Side-chain changes in a minibinder against an L,D-transpeptidase domain

The target is an L,D-TPase catalytic domain-containing protein from Cyanophyceae.

Target sequence: MVSAEVPVAVESPSPPVEPPPTATQQQSTVRLEVSLSNREVTVYNGTAPAQTYPIAIGRAGHETPVGTFEIQQMRQNPTWIHPVTDERFKGGTPGNPLGTRWIGFWTDGRNWIGFHGTPEPGSVGQAISHGCLRMHNQDVEELFEQVEMGTLVTVVD

Starting binder: QNNLDGMMISRNGNYLRFMWEEDGEDTFASIDLDEFLEKGSPKLKARWEELKKKYPDFFAEFLK

Modelled complex:
Amino acid sequence: MVSAEVPVAVESPSPPVEPPPTATQQQSTVRLEVSLSNREVTVYNGTAPAQTYPIAIGRAGHETPVGTFEIQQMRQNPTWIHPVTDERFKGGTPGNPLGTRWIGFWTDGRNWIGFHGTPEPGSVGQAISHGCLRMHNQDVEELFEQVEMGTLVTVVD
Amino acid sequence: QNNLDGMMISRNGNYLRFMWEEDGEDTFASIDLDEFLEKGSPKLKARWEELKKKYPDFFAEFLK
């Protein structure tokens, strides 16, 4: 007695399914709003606030500029060079005043202002910088993952 | 416009910032301009003088 075996071969002839658009294929609606009076940055997804982080702001005489700008520079773990001694400090180490991230959004051709981390968490929330916005390292690392080149940054009082 | 051979040089009043790539690392320094001219490291000063010779029109405007 010969058993005929019918192989159950389910061929799925599928042309490649075009993947749905990803977030990287669509226009980002993420934007940032900096409140100088509250010393906070808020991430907006469209009209909805998503995250708020405390920041240090520029001190008197070095005010952080008000307006709407675009992110133009993004750097992970920037190296700091002490400009007198030439000593190198890796990003995120105690000797590096930039902490773990740099996100530049303002320039007038002479000055650059942006978000960065800090080795001094007690400085966050104060008006003590030369115009840049200091964040806790963990916060600026989170912010860095939510933004991209060209993300709008609106600075208000 | 302020990117000179891969080094960006900017200032806020007398507060200088240098930004460049070195050995694959994004590299930063900042210092008061007068302090830099007096006490800047030999390596950074040498790069400053090299760029001044190469981009005299930029530095003429920058240092006003």

All structures and effects on binding described here come from computational prediction, and none is a laboratory measurement.

The first candidate is A29F. The binder's A29 lies in its third strand and rests against the target's I81. Per the predictions, A29F appears to compromise binding, and the starting design remains the parent. The phenylalanine reaches both I81 and P83 of the target, and the binder's E25 gains a salt bridge to the target's K90. The added contacts do not explain the loss, but a rigid aromatic ring may be an awkward fit here.

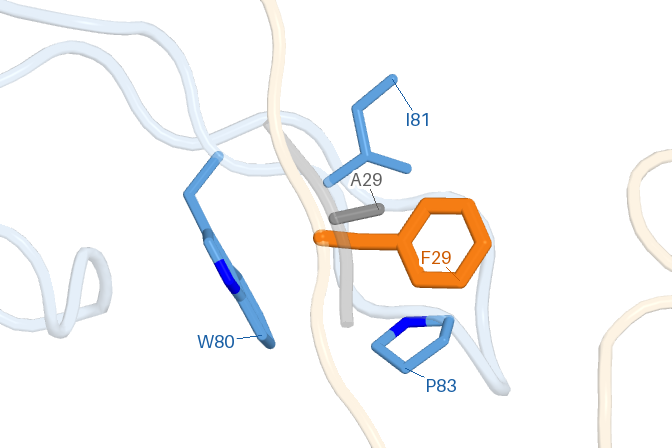
A29F beside the target's W80, I81 and P83, with the old side chain in gray, the new one in orange and target residues in blue. Only one of the repeated predictions is pictured each time, with dashes for its possible hydrogen bonds; some don't hold up in repeat predictions, and the text doesn't count them.

Next comes Y15Q, in the binder's second strand, where the tyrosine leans on the target's H130. Y15Q probably makes no real difference to predicted binding, so the parent is unchanged. The glutamine only grazes H130, which suggests that the ring's contact with this histidine contributes little.

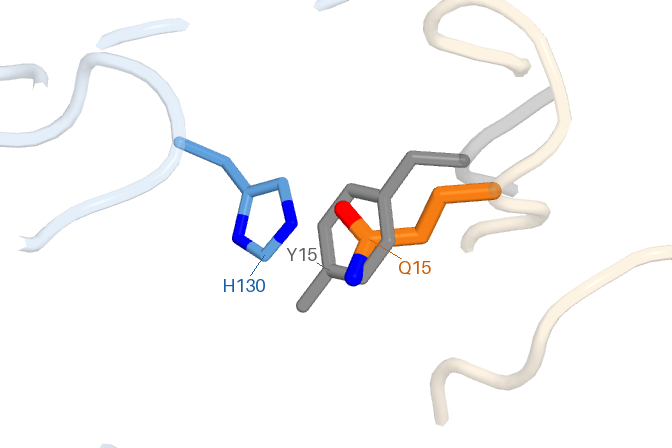
Y15Q with the target's H130.

E50R reverses a charge in the binder's second helix, at a glutamate that has no consistent contact with the target. The model says E50R strengthens the interface, and this candidate becomes the parent. The arginine makes no lasting contact either, and elsewhere the binder's S10 stops touching the target's R110. The contacts leave the gain unexplained, though an effect on the binder's own fold or overall charge is possible.

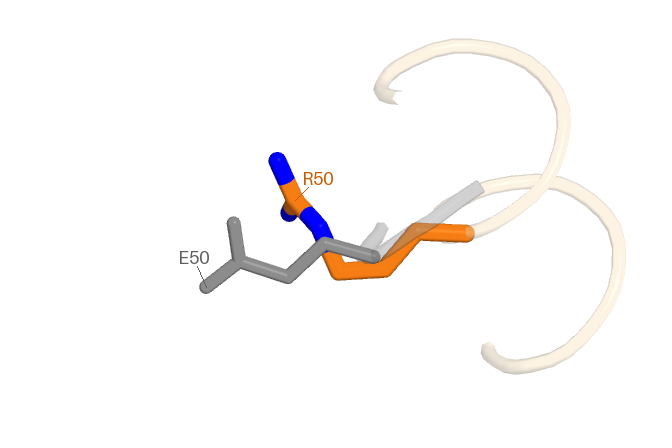
E50R, with no target residue near enough to be drawn.

S30F replaces a serine in the binder's third strand that only brushes the target's W80 and P83. The resulting candidate is predicted to be a looser binder than the parent and is set aside. The ring lies against the target's W80, P97 and L98, a nonpolar patch that should suit it chemically. Perhaps, in this parent, the strand cannot seat the ring without strain.

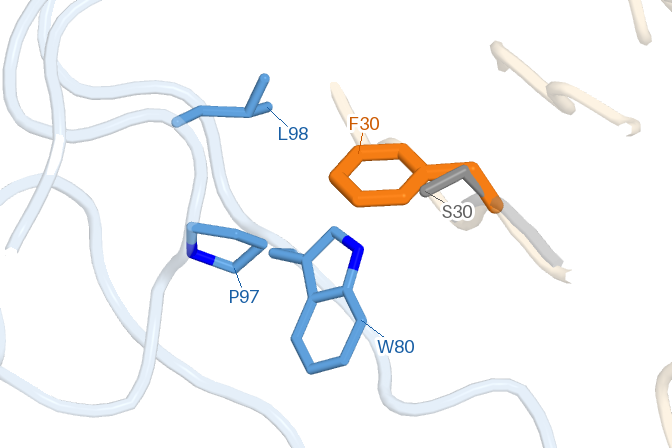
S30F with the target's W80, P97 and L98.

N2F alters the loop at the binder's N-terminus, where the asparagine lightly touches the target's G109. The sequence containing N2F is expected to bind more loosely, and the change is dropped. Phenylalanine has the same marginal contact with G109. A likely reading is that it gives up a polar group and finds nowhere to bury its ring.

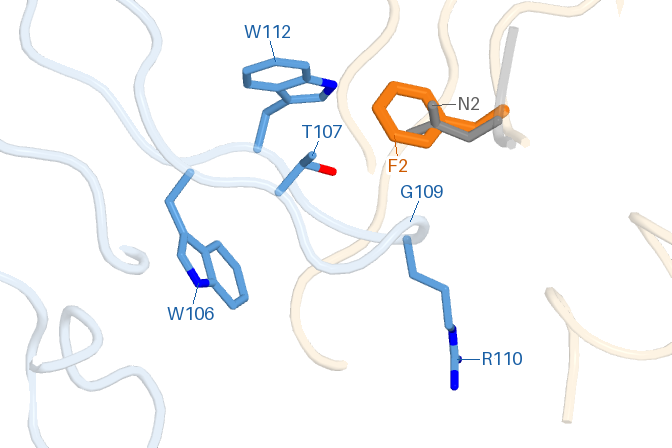
N2F near the target's W106, T107, G109, R110 and W112.

I31A shortens a side chain in the binder's third strand that sits against the target's P83. By the predictions, I31A appears to compromise binding severely, and the isoleucine stays. Alanine still touches P83, and the binder's S10 regains its contact with the target's R110, so the interface contacts do not account for the drop. Isoleucine favors strands and fills hydrophobic cores, and it may be supporting the binder's own structure.

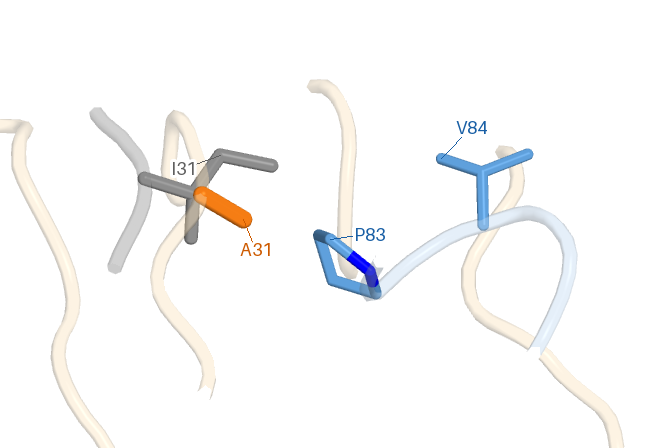
I31A with the target's P83 and V84.

A29W puts the largest aromatic side chain in place of the binder alanine that meets the target's I81. A29W probably impairs binding greatly, as modelled, and is not kept. The prediction finds no reliable placement for this binder, so there are no new contacts to interpret. Taken with A29F, the result suggests that the space beside I81 accepts rings poorly, and larger ones least.

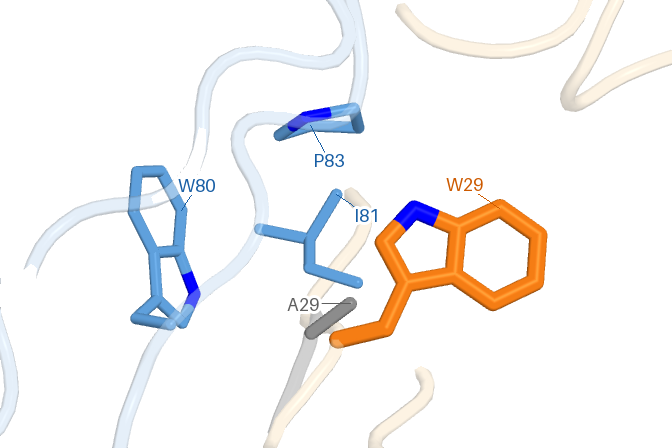
A29W with the target's W80, I81 and P83.

S30Y returns to the binder's S30 and its faint contacts with the target's W80 and P83. The model says S30Y weakens the interface greatly, so the parent stands. Tyrosine meets the target's W80, P97 and L98, as phenylalanine does. Its hydroxyl may add to any strain from the ring, since it lengthens the side chain and is costly to bury without a hydrogen-bond partner.

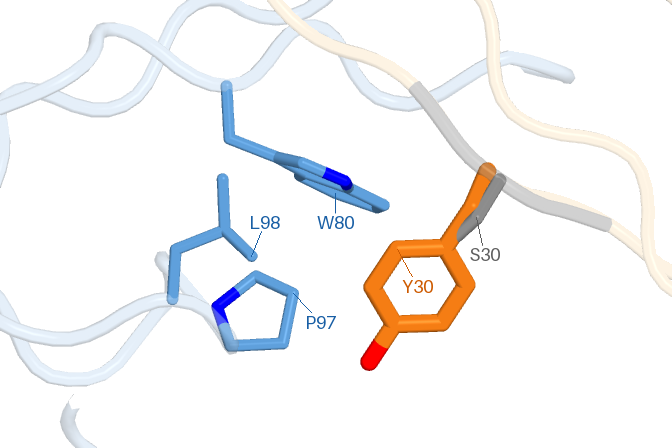
S30Y with the target's W80, P97 and L98.

I31Q swaps the binder isoleucine next to the target's P83 for a polar residue of similar size. This candidate is predicted to be a much looser binder than the parent and is discarded. The glutamine touches the target's P83 and V84, and its neighbors rearrange. The binder's A29 moves from I81 to P83, its S30 hydrogen-bonds to W80, its F36 reaches P83, and its S41 leaves V84. Since both a small and a polar replacement fare badly, position 31 seems to need hydrophobic bulk to hold this region in shape.

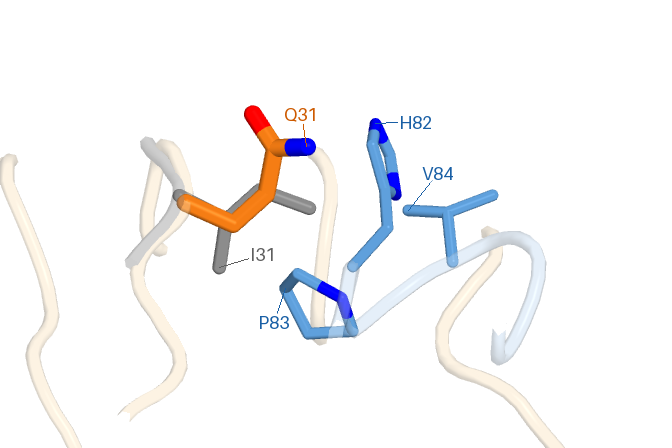
I31Q with the target's H82, P83 and V84.

N12I lies in the binder's first strand, where the asparagine hydrogen-bonds to the backbone of the target's H130. The sequence containing N12I is computed to bind more loosely, and the asparagine is retained. Isoleucine contacts the target's N111 and I113 and makes a backbone hydrogen bond with N111, but the bond to H130 is gone. The new contacts apparently do not repay the loss of the amide.

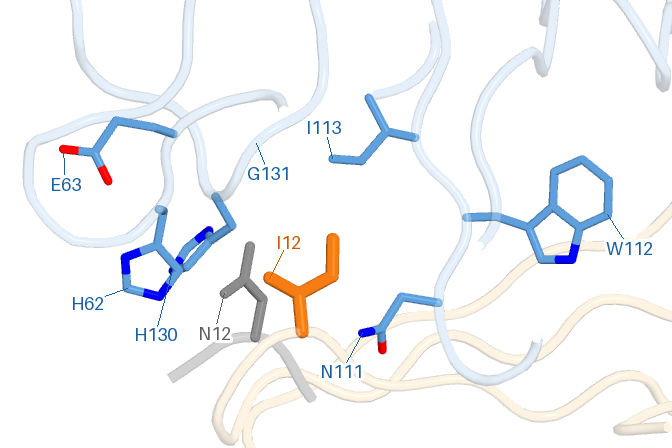
N12I among target residues including N111, W112, I113 and H130.

A29L offers an aliphatic replacement for the binder alanine that rests on the target's I81. Per the predictions, A29L appears to boost binding, and it joins E50R in the parent. Leucine covers both I81 and P83. The binder's S10 gains hydrogen bonds to the target's N111 and the backbone of W112, and its S41 forms a backbone hydrogen bond with V84. Meanwhile the binder's I31 loses contact with P83, and its K39 and S41 no longer press against V84. Phenylalanine reaches the same two target residues as leucine, so shape is the likely difference: a smaller, more flexible side chain may fill the space without crowding it.

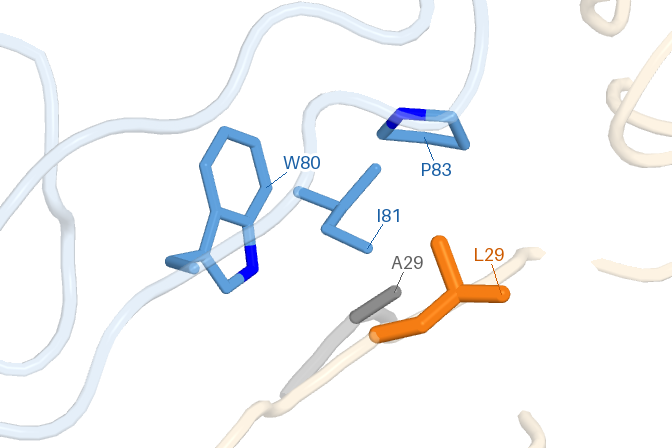
A29L with the target's W80, I81 and P83.

G40Q adds a side chain in a binder loop, at a glycine that just skims the target's P83 and V84. G40Q probably impairs predicted binding severely, and the glycine stays. The model cannot settle on a trustworthy complex. Glycine allows backbone angles that other residues resist, so glutamine may distort the loop that presents the binder's S41 to the target, or it may simply lack room.

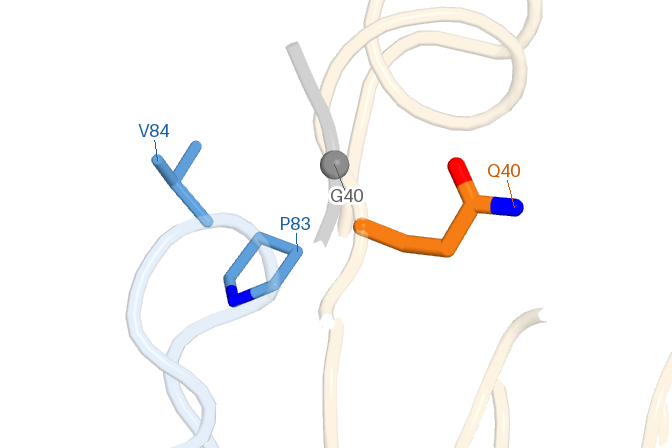
G40Q, laid onto the parent's pose, with the target's P83 and V84.

S30F is now tried on the parent that carries L29, where the binder's S30 still has only glancing contact with the target's W80 and P83. The model says S30F strengthens the interface, and the change is carried forward. This time the ring sits against the target's L98 and W102, and it does not engage W80 and P97. The binder's R17 also settles against the target's W112, while its N2 loses a hydrogen bond to the backbone of G109. The two S30F candidates differ only by A29L, so the leucine probably positions the strand so that the ring finds a better hydrophobic seat. The value of a change can depend on its neighbor.

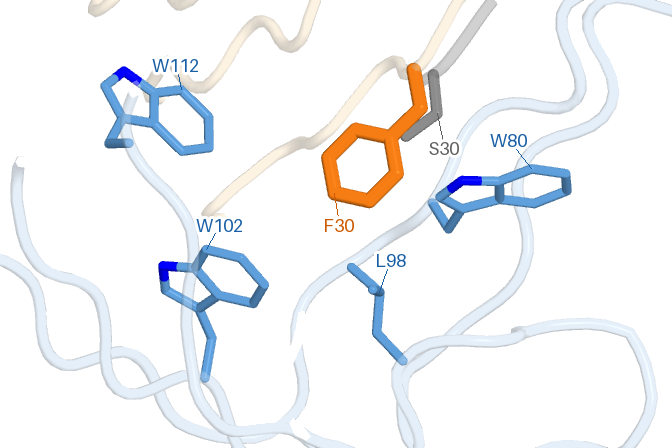
S30F with the target's W80, L98, W102 and W112.

R11K keeps the positive charge at a position in the binder's first strand. The arginine forms a backbone-to-backbone hydrogen bond with the target's R110, despite their like charges lying close together. The resulting candidate is a looser binder than the parent in the prediction and is not adopted. Lysine preserves both the bond and the charge pairing. Elsewhere the binder's E61 gains a salt bridge to R110, and its N2 loses contact with the target's W106. These shifts give no clear reason for the decline.

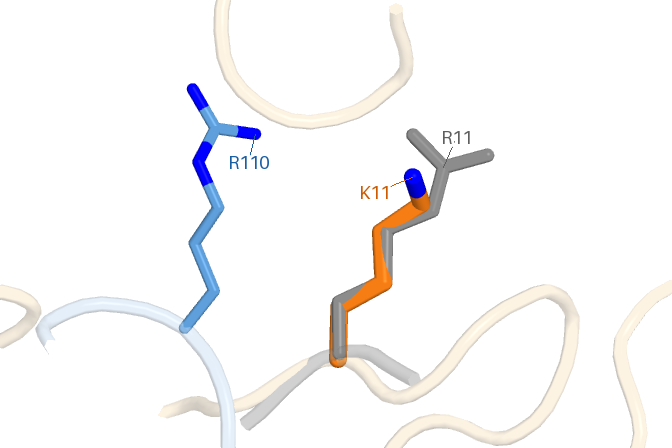
R11K with the target's R110.

F28Y adds a hydroxyl to a ring in the binder's third strand. F28 nestles among the target's R75, P78, L98 and W102, while its backbone hydrogen-bonds with T79 and I81. The sequence containing F28Y is predicted to bind far more loosely, so phenylalanine remains. No dependable bound arrangement emerges. The largely nonpolar pocket probably has neither room nor a partner for the hydroxyl, and displacing the ring could also disrupt the backbone pairing.

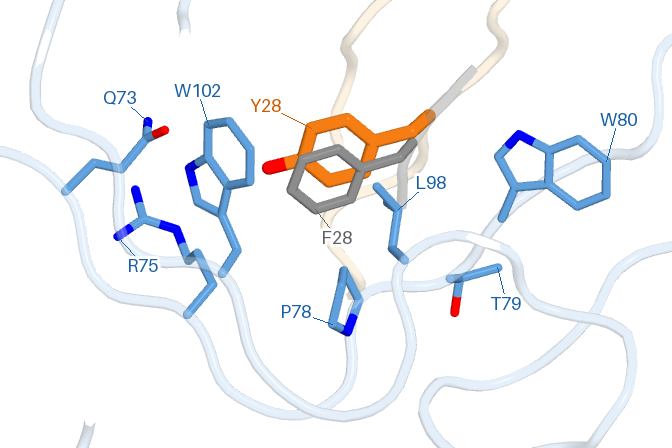
F28Y among target residues including R75, P78, L98 and W102.

K43A trims a lysine in the binder's second helix that has only slight contact with the target's D86. By the predictions, K43A appears to be neutral, and the parent is kept. Alanine stays at the fringe of D86, and the binder's R47 comes near the like-charged R88 of the target. The binder's M8 loses its contact with W112, its E25 the salt bridge to R88, and its S41 the hydrogen bond to D86. Neither the lysine nor these contacts seem essential.

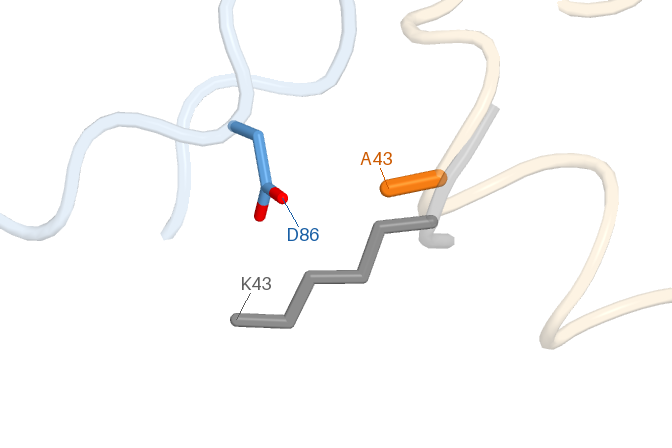
K43A with the target's D86.

The best design overall carries A29L+S30F+E50R and is predicted to bind far better than the start, with a confidently modelled interface.

Final binder: QNNLDGMMISRNGNYLRFMWEEDGEDTFLFIDLDEFLEKGSPKLKARWERLKKKYPDFFAEFLK

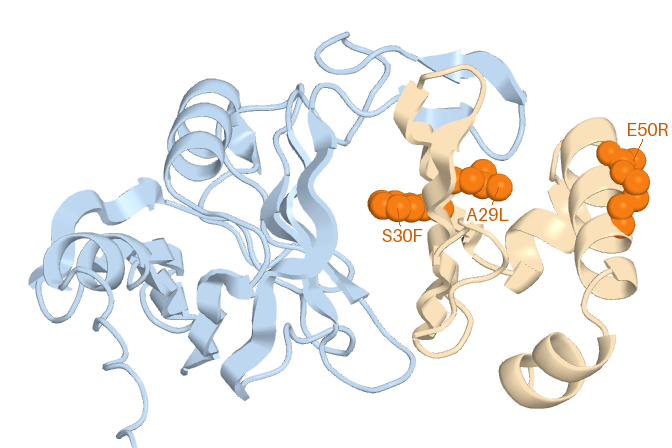
The whole final complex, with the target in pale blue, the binder in pale orange and the side chains that differ from the start as orange spheres.

For this target, the predictions favor a binder strand that pairs with the backbone of the target's T79 and I81 and presents well-fitted hydrophobic side chains. On the binder, that means phenylalanine at 28 in the pocket formed by the target's R75, P78, L98 and W102, and leucine at 29 over I81 and P83. With that leucine present, phenylalanine at 30 is favored against L98 and W102. Isoleucine is preferred at 31, probably for structural support, and glycine at 40, next to the S41 that bonds to the backbone of the target's P83 and V84.

Around the target's R110 to W112 and H130, the modelled interface is more polar, using the binder's S10, R11, N12 and R17, with arginine preferred to lysine at 11. The binder's D26 pairs with the target's R75, and its E22 and E25 with R88, though these acidic residues are not themselves varied. Arginine at binder position 50 is favored for reasons the contacts do not reveal, while positions 15 and 43 appear tolerant. The predictions argue against aromatic rings at 29, tyrosine at 28 or 30, small or polar residues at 31, glutamine at 40, and hydrophobic replacements for the asparagines at 2 and 12.